Interviewer: The target is a bacterial type II toxin-antitoxin system ParE-like toxin domain-containing protein.

Target sequence: MKIFQMMRFKNYAKKLPRHFQQVVLDAVEDIMANPDAGELKKGDLAGFRVHKFTMGRQLILMAYKVENDSLVLYQAGPHENFYKNLKRYLKEIGG

Starting minibinder: MKIEILEKTEDRIIIIVSYGPDPREASLPFRLGILFAFHNPFMILVEFNPKERKIKLTWVRDNQ

This is the structural model for those sequences.
């Protein structure tokens, strides 16, 4: 299995305190162990899966794709505006 | 745990880490590899080969 991270995912993760970076790494290891764990999305986000995990007292969403034995990490963040922000990001990187 | 450096240039670092029979031993090099990319101007590709008990870590400079 191959794992890639997109720039938006990296930029979110690098700003976190070290102990929260470990929580994000735990979530990444969880979807590596079970790539189908995230909810498969439809419509404009067809092909994306979203995994949910708790960080501190917040629910955090992580959007990813599984393609050709590759796990591509696109975005992480709180539920508020998550899907709106993801759709905007996808237009910016590929139209 | 054994580490083999395949490439180390200004723009790219490639290593292979061989780990023991417990697959949980791959977690440490994986986590350290991604943490390095969080704190340095590199993007990372991680490739697991559990049959050979190897993890290949590729960092590519991300400012171009």

All structures, and all verdicts on whether binding rises, falls or holds steady, are computed rather than measured.

What does R31Q+T58I do to the binder in the first round?

Designer: The modelled interaction gets much weaker, and the binder cannot be placed reliably. Its R31, on helix 1, normally forms salt bridges with target D26 and E29, hydrogen-bonds to Q22 and lies against L25. Glutamine is shorter and uncharged, a likely cost, though T58I on strand 4 may contribute. The starting design remains the incumbent.

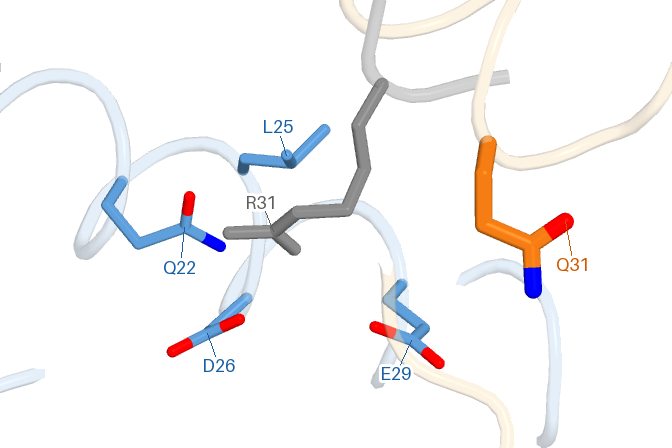
R31Q beside target Q22, L25, D26 and E29, with the old side chain gray, the new one orange and target residues blue. In every panel, a dashed line is a polar contact in that particular model; only those that persist from model to model count as bonds in the text.

Interviewer: What about L45A+E47K+D62R?

Designer: Predicted binding is far weaker, with no dependable arrangement. In the incumbent, L45 and E47 on strand 3 touch target K2, while loop residue D62 meets target M7 and pairs with K10. Putting positive charges near those lysines plausibly causes repulsion.

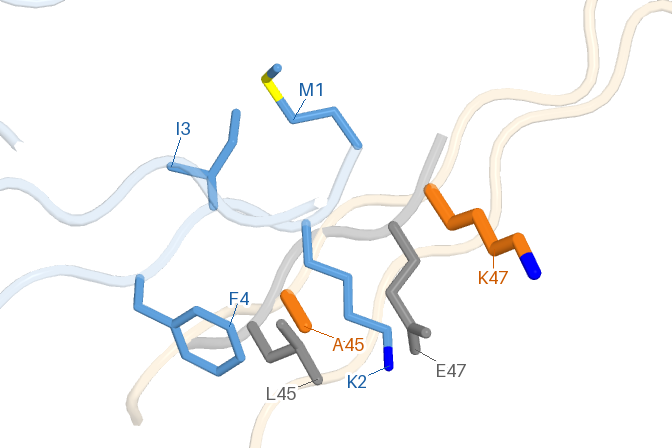
L45A+E47K with target M1, K2, I3 and F4.

Interviewer: And M43F alone?

Designer: It weakens the modelled interaction. Methionine on strand 3 lies along target Q5, M6 and M7, whereas phenylalanine meets F4 and M7. Binder H39 also loses target R18. A flexible chain seems to fit here better than a rigid ring.

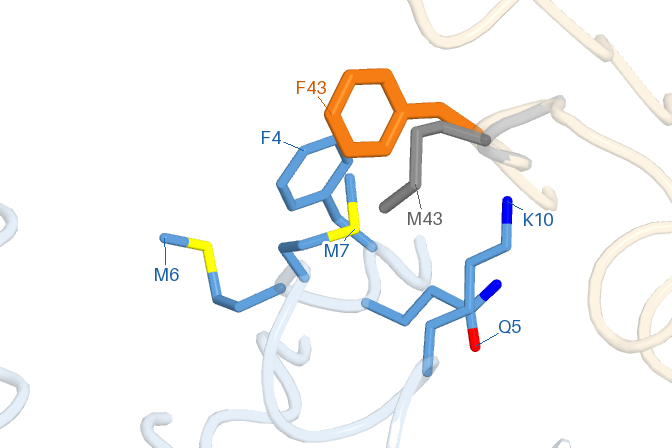
M43F with target F4, Q5, M6 and M7.

Interviewer: How does L35F+F42Y+E47D fare?

Designer: The computed interaction is weaker. On the binder's helix, position 35 trades target Q21 and L25 for R18, which binder H39 loses. Y42 keeps the backbone hydrogen bond to target K10, and D47 still touches target K2. That suggests disturbed helix packing, without isolating L35F.

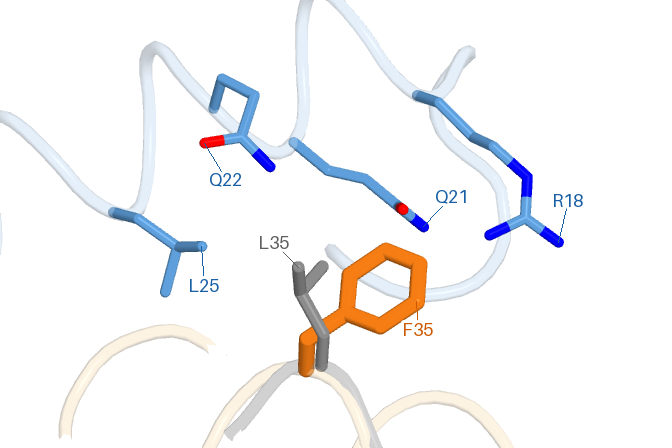
L35F with target R18, Q21 and L25.

Interviewer: What happens with L35N+F42I?

Designer: Modelled binding becomes much weaker, and no trustworthy complex emerges. Polar asparagine is probably a poor substitute for leucine against target L25, although replacing the binder's F42 could also matter.

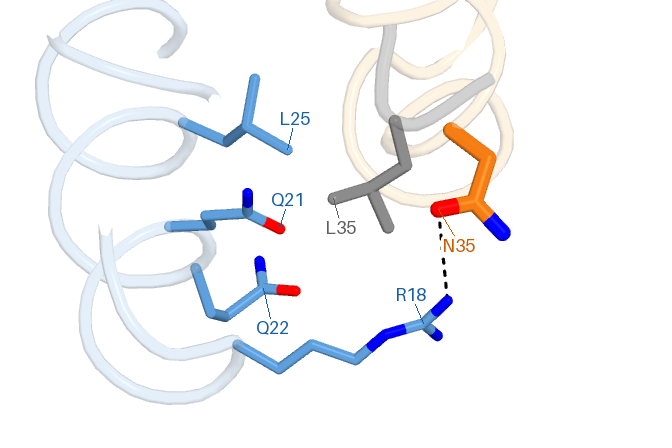
L35N with target R18, Q21 and L25.

Interviewer: And F38W+I55T?

Designer: The modelled interaction gets stronger, making this the incumbent. On the helix, W38 keeps phenylalanine's contacts with target A13, K14, Q21 and L25, reaches V24 and hydrogen-bonds to Q5. Its larger ring and NH donor plausibly outweigh some packing lost at binder F30, M43 and I44. Position 55, on strand 4, has no consistent target contact either way, so W38 is the likelier cause, though unproven.

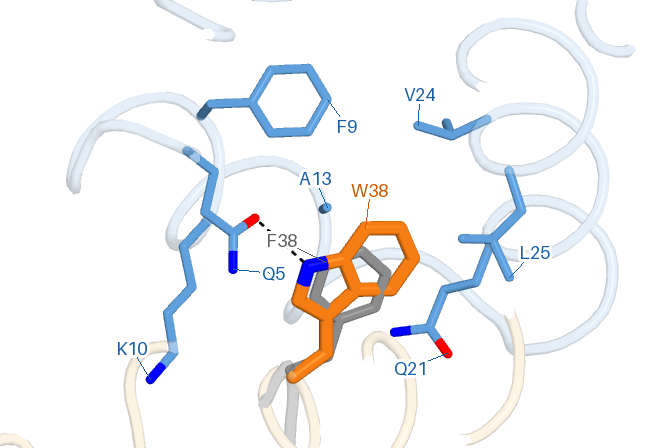
F38W with target Q5, A13, Q21, V24 and L25.

Interviewer: On that background, what does R31L+A37L+I44L do?

Designer: It leaves predicted binding far weaker and the binder's placement uncertain. Leucine cannot reproduce R31's salt bridges to target D26 and E29. Extra bulk at binder A37, whose backbone bonds to target K10, might also interfere, while the binder's I44 only grazes the target to begin with.

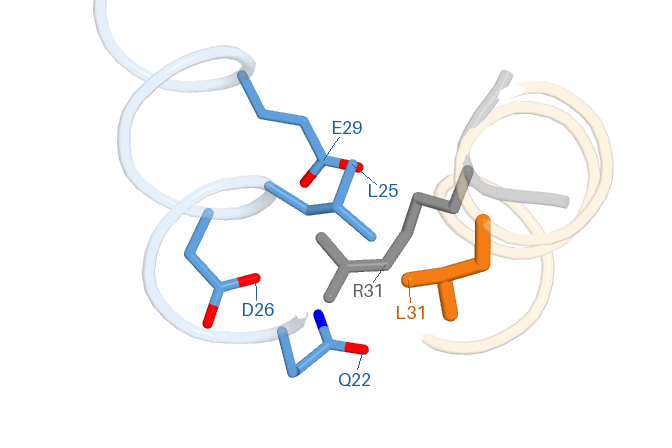
R31L with target Q22, L25, D26 and E29.

Interviewer: How about L32K+F42Y?

Designer: The computed interaction weakens greatly, with no reliable complex. The incumbent's contacts don't explain it: its L32 has no regular target partner, and its F42 bonds to target K10 through the backbone, as tyrosine also does in round four.

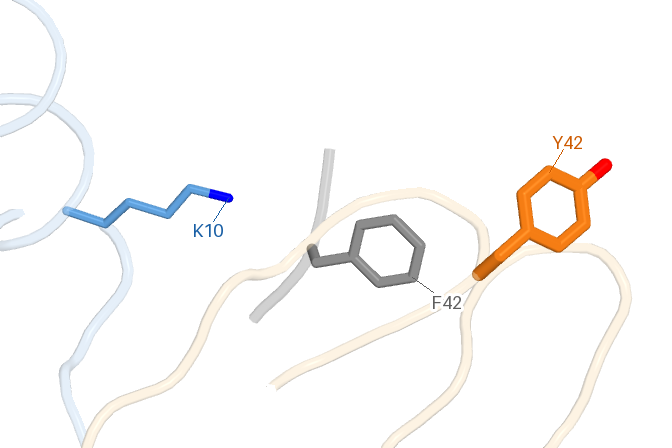
F42Y near target K10, with the variant overlaid on the earlier design's pose.

Interviewer: What comes of H39R+F42H+E47A?

Designer: A much weaker modelled interaction, too uncertain in geometry to show new contacts. The incumbent's H39 hydrogen-bonds to target Q21, its F42 backbone bonds to target K10, and its E47 touches target K2. Adding arginine and removing an acid may be unfavorable near the target's positive R18 and K2.

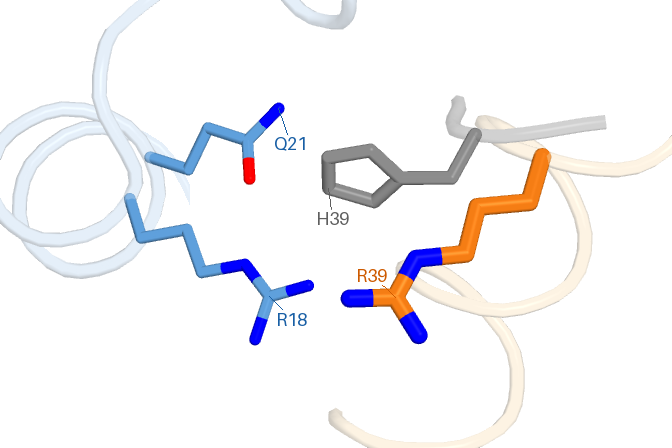
H39R with target R18 and Q21.

Interviewer: And L35F+F42H+L45F?

Designer: Predicted binding is far weaker. Binder F35 keeps target L25 but loses Q21, H42 lacks the backbone bond to target K10, and position 45 shifts from target K2 to F4. Binder H39 and M43 lose contacts too, and gains at F30 and I34 apparently cannot compensate.

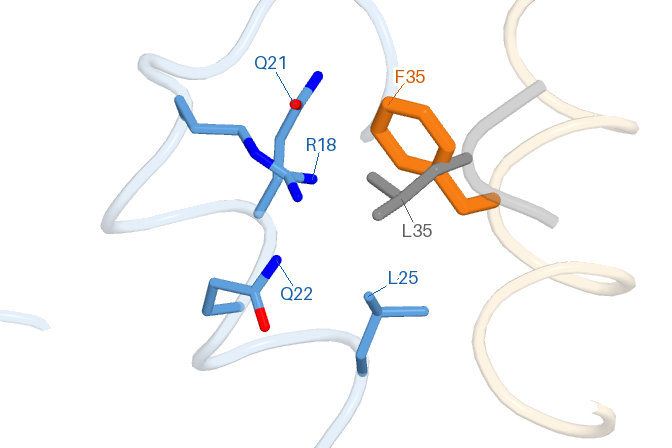
L35F beside target Q21, Q22 and L25.

Interviewer: Where does R12E+L35M lead?

Designer: To a weaker computed interaction. Binder M35 holds target L25 but not Q21, while position 12, on strand 2, has no lasting target contact. Despite gains elsewhere, binder S27 loses its hydrogen bond to target E29, and W38 loses target V24. Leucine's branched shape may seat the helix better.

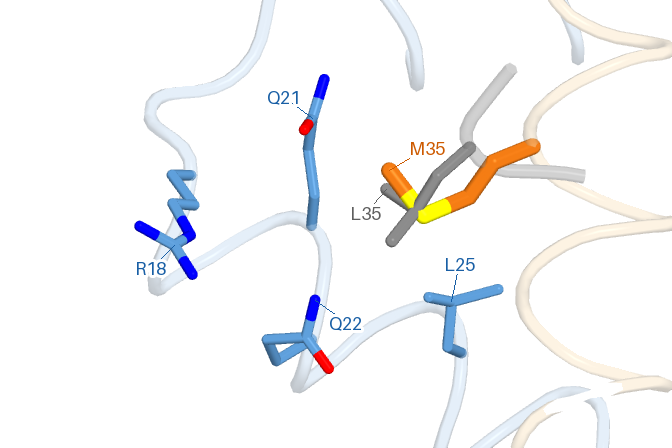
L35M with target R18, Q21 and L25.

Interviewer: What does I34M do by itself?

Designer: It strengthens the modelled interaction and is carried forward. Both side chains rest against target L25, but binder W38 now also touches target K10, and D62 regains target M7. Perhaps the more flexible methionine lets the helix settle, since its own contacts don't explain the gain.

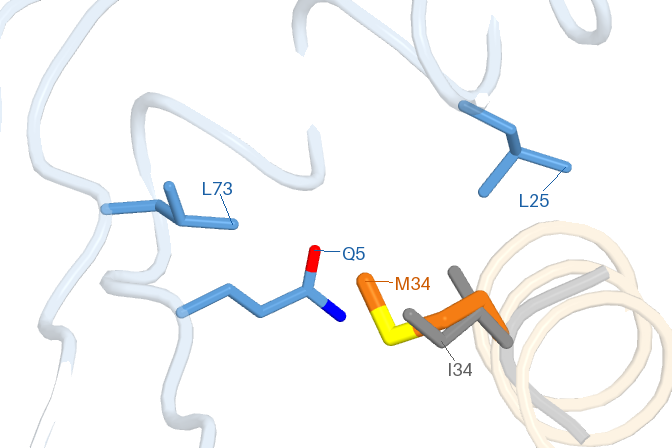
I34M with target Q5, L25 and L73.

Interviewer: And P29I+L32K+W59F?

Designer: Predicted binding gets stronger, so all three join the incumbent. Neither helix positions 29 and 32 nor position 59 on strand 4 consistently touches the target, before or after. Binder H39 gains packing with target R18, and M43 with target M6, while R31 gives up some contact. The effect is presumably indirect, and L32K, also present in round eight, is tolerated in this company.

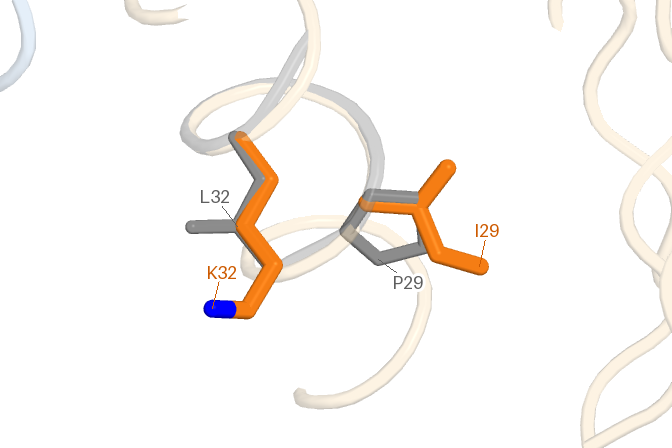
P29I+L32K, with no target residue near enough to draw.

Interviewer: How does F30V+D62T compare?

Designer: The modelled interaction is much weaker. The binder's F30 spans target I3, L25, V28, E29 and M32, whereas valine reaches only M32. T62 keeps target M7 but loses the salt bridge to K10. Both the underfilled hydrophobic patch and the missing charge are plausible costs.

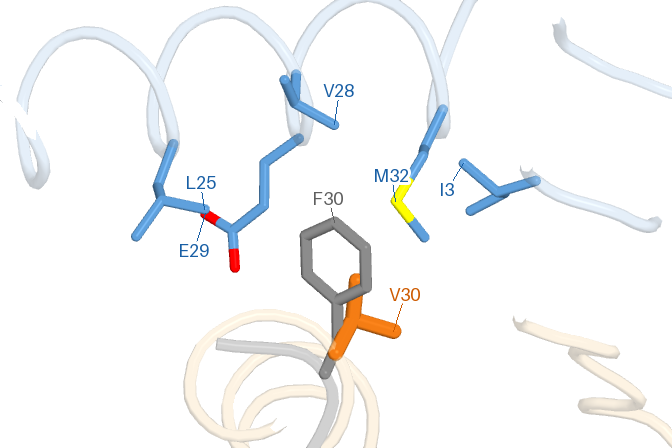
F30V with target I3, L25, V28, E29 and M32.

Interviewer: What about F30R+R31E+L35M?

Designer: Computed binding gets weaker. Binder R30 forms a salt bridge with target E29 and keeps M32, but sheds the ring's other packing. E31 retains target Q22 and L25 while placing negative charge beside D26 and E29, and M35 exchanges target L25 for R18. The new bridge may soften the loss, which is smaller than in the earlier rounds replacing R31.

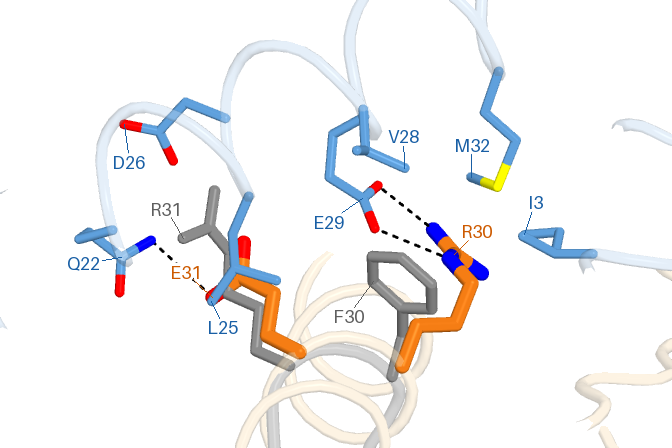
F30R+R31E with target Q22, L25, D26, E29 and M32.

Interviewer: And R31Y+M34D+L45F?

Designer: The predicted interaction weakens sharply, leaving no credible placement. Tyrosine cannot supply R31's salt bridges, and aspartate puts a charge where binder M34 meets the target's hydrophobic L25. Either could hurt, as could enlarging binder L45, which touches target F4 in the incumbent.

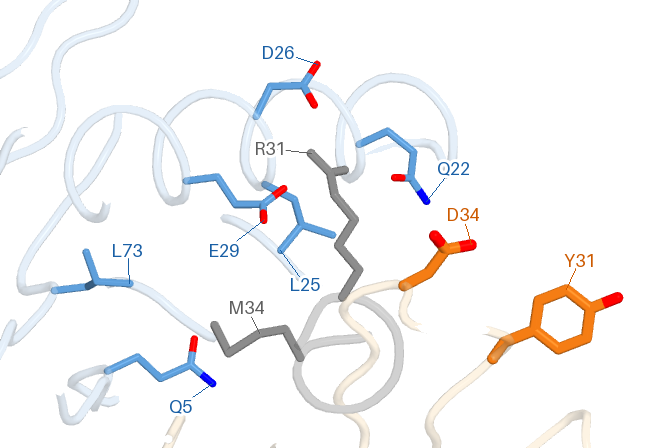
R31Y+M34D overlaid on the earlier design's pose, with target Q5, L25, D26 and E29.

Interviewer: What is the result of A37E+W38I?

Designer: Much weaker modelled binding. Binder I38 touches target Q5, A13 and K14, but lacks tryptophan's hydrogen bond and its reach to K10, Q21, V24 and L25. E37 hydrogen-bonds to target Q5 but drops the backbone bond to K10, and binder H39 loses target R18. Removing the broad ring probably matters, though its effect isn't isolated.

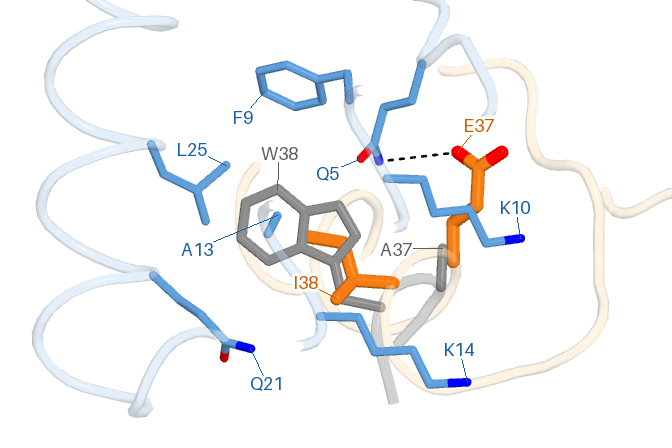
A37E+W38I with target Q5, K10, A13, K14, Q21 and L25.

Interviewer: Which design is best overall?

Designer: The one carrying P29I+L32K+I34M+F38W+I55T+W59F, whose predicted interaction is far stronger than the starting design's.

Final sequence: MKIEILEKTEDRIIIIVSYGPDPREASLIFRKGMLFAWHNPFMILVEFNPKERKTKLTFVRDNQ

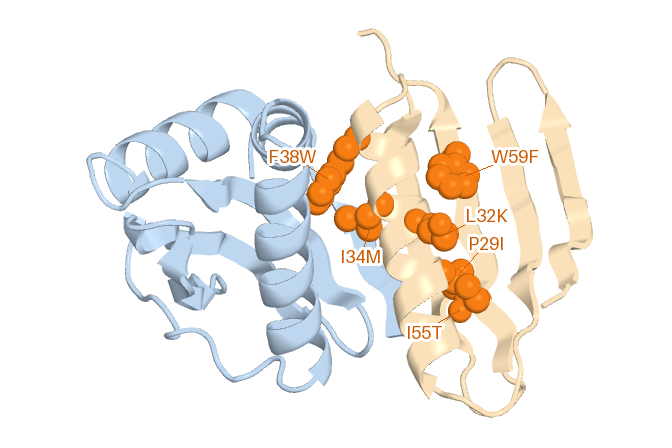
The final complex, with the target pale blue, the binder pale orange and side chains differing from the start as orange spheres.

Interviewer: So what does this target want from a binder?

Designer: The predictions favor a helix that surrounds target L25 with hydrophobic side chains: a broad ring at binder F30, flexible M34, branched L35, and W38, which also hydrogen-bonds to target Q5. Around these, they favor positive R31 facing target D26 and E29, S27 bonding to target E29, and H39 bonding to target R18 and Q21.

Alongside, the binder's strand pairs through the V46 and F48 backbones with target I3 and M1, and prefers methionine to phenylalanine at 43. Target K10 is held by the backbones of binder A37, N40 and F42, and by acidic D62.

Mostly on the evidence of combined changes, the predictions disfavor shrinking the binder's rings at 30 and 38, replacing R31 or L35, putting charge at 34, and bringing positive side chains near target K2, K10 or R18.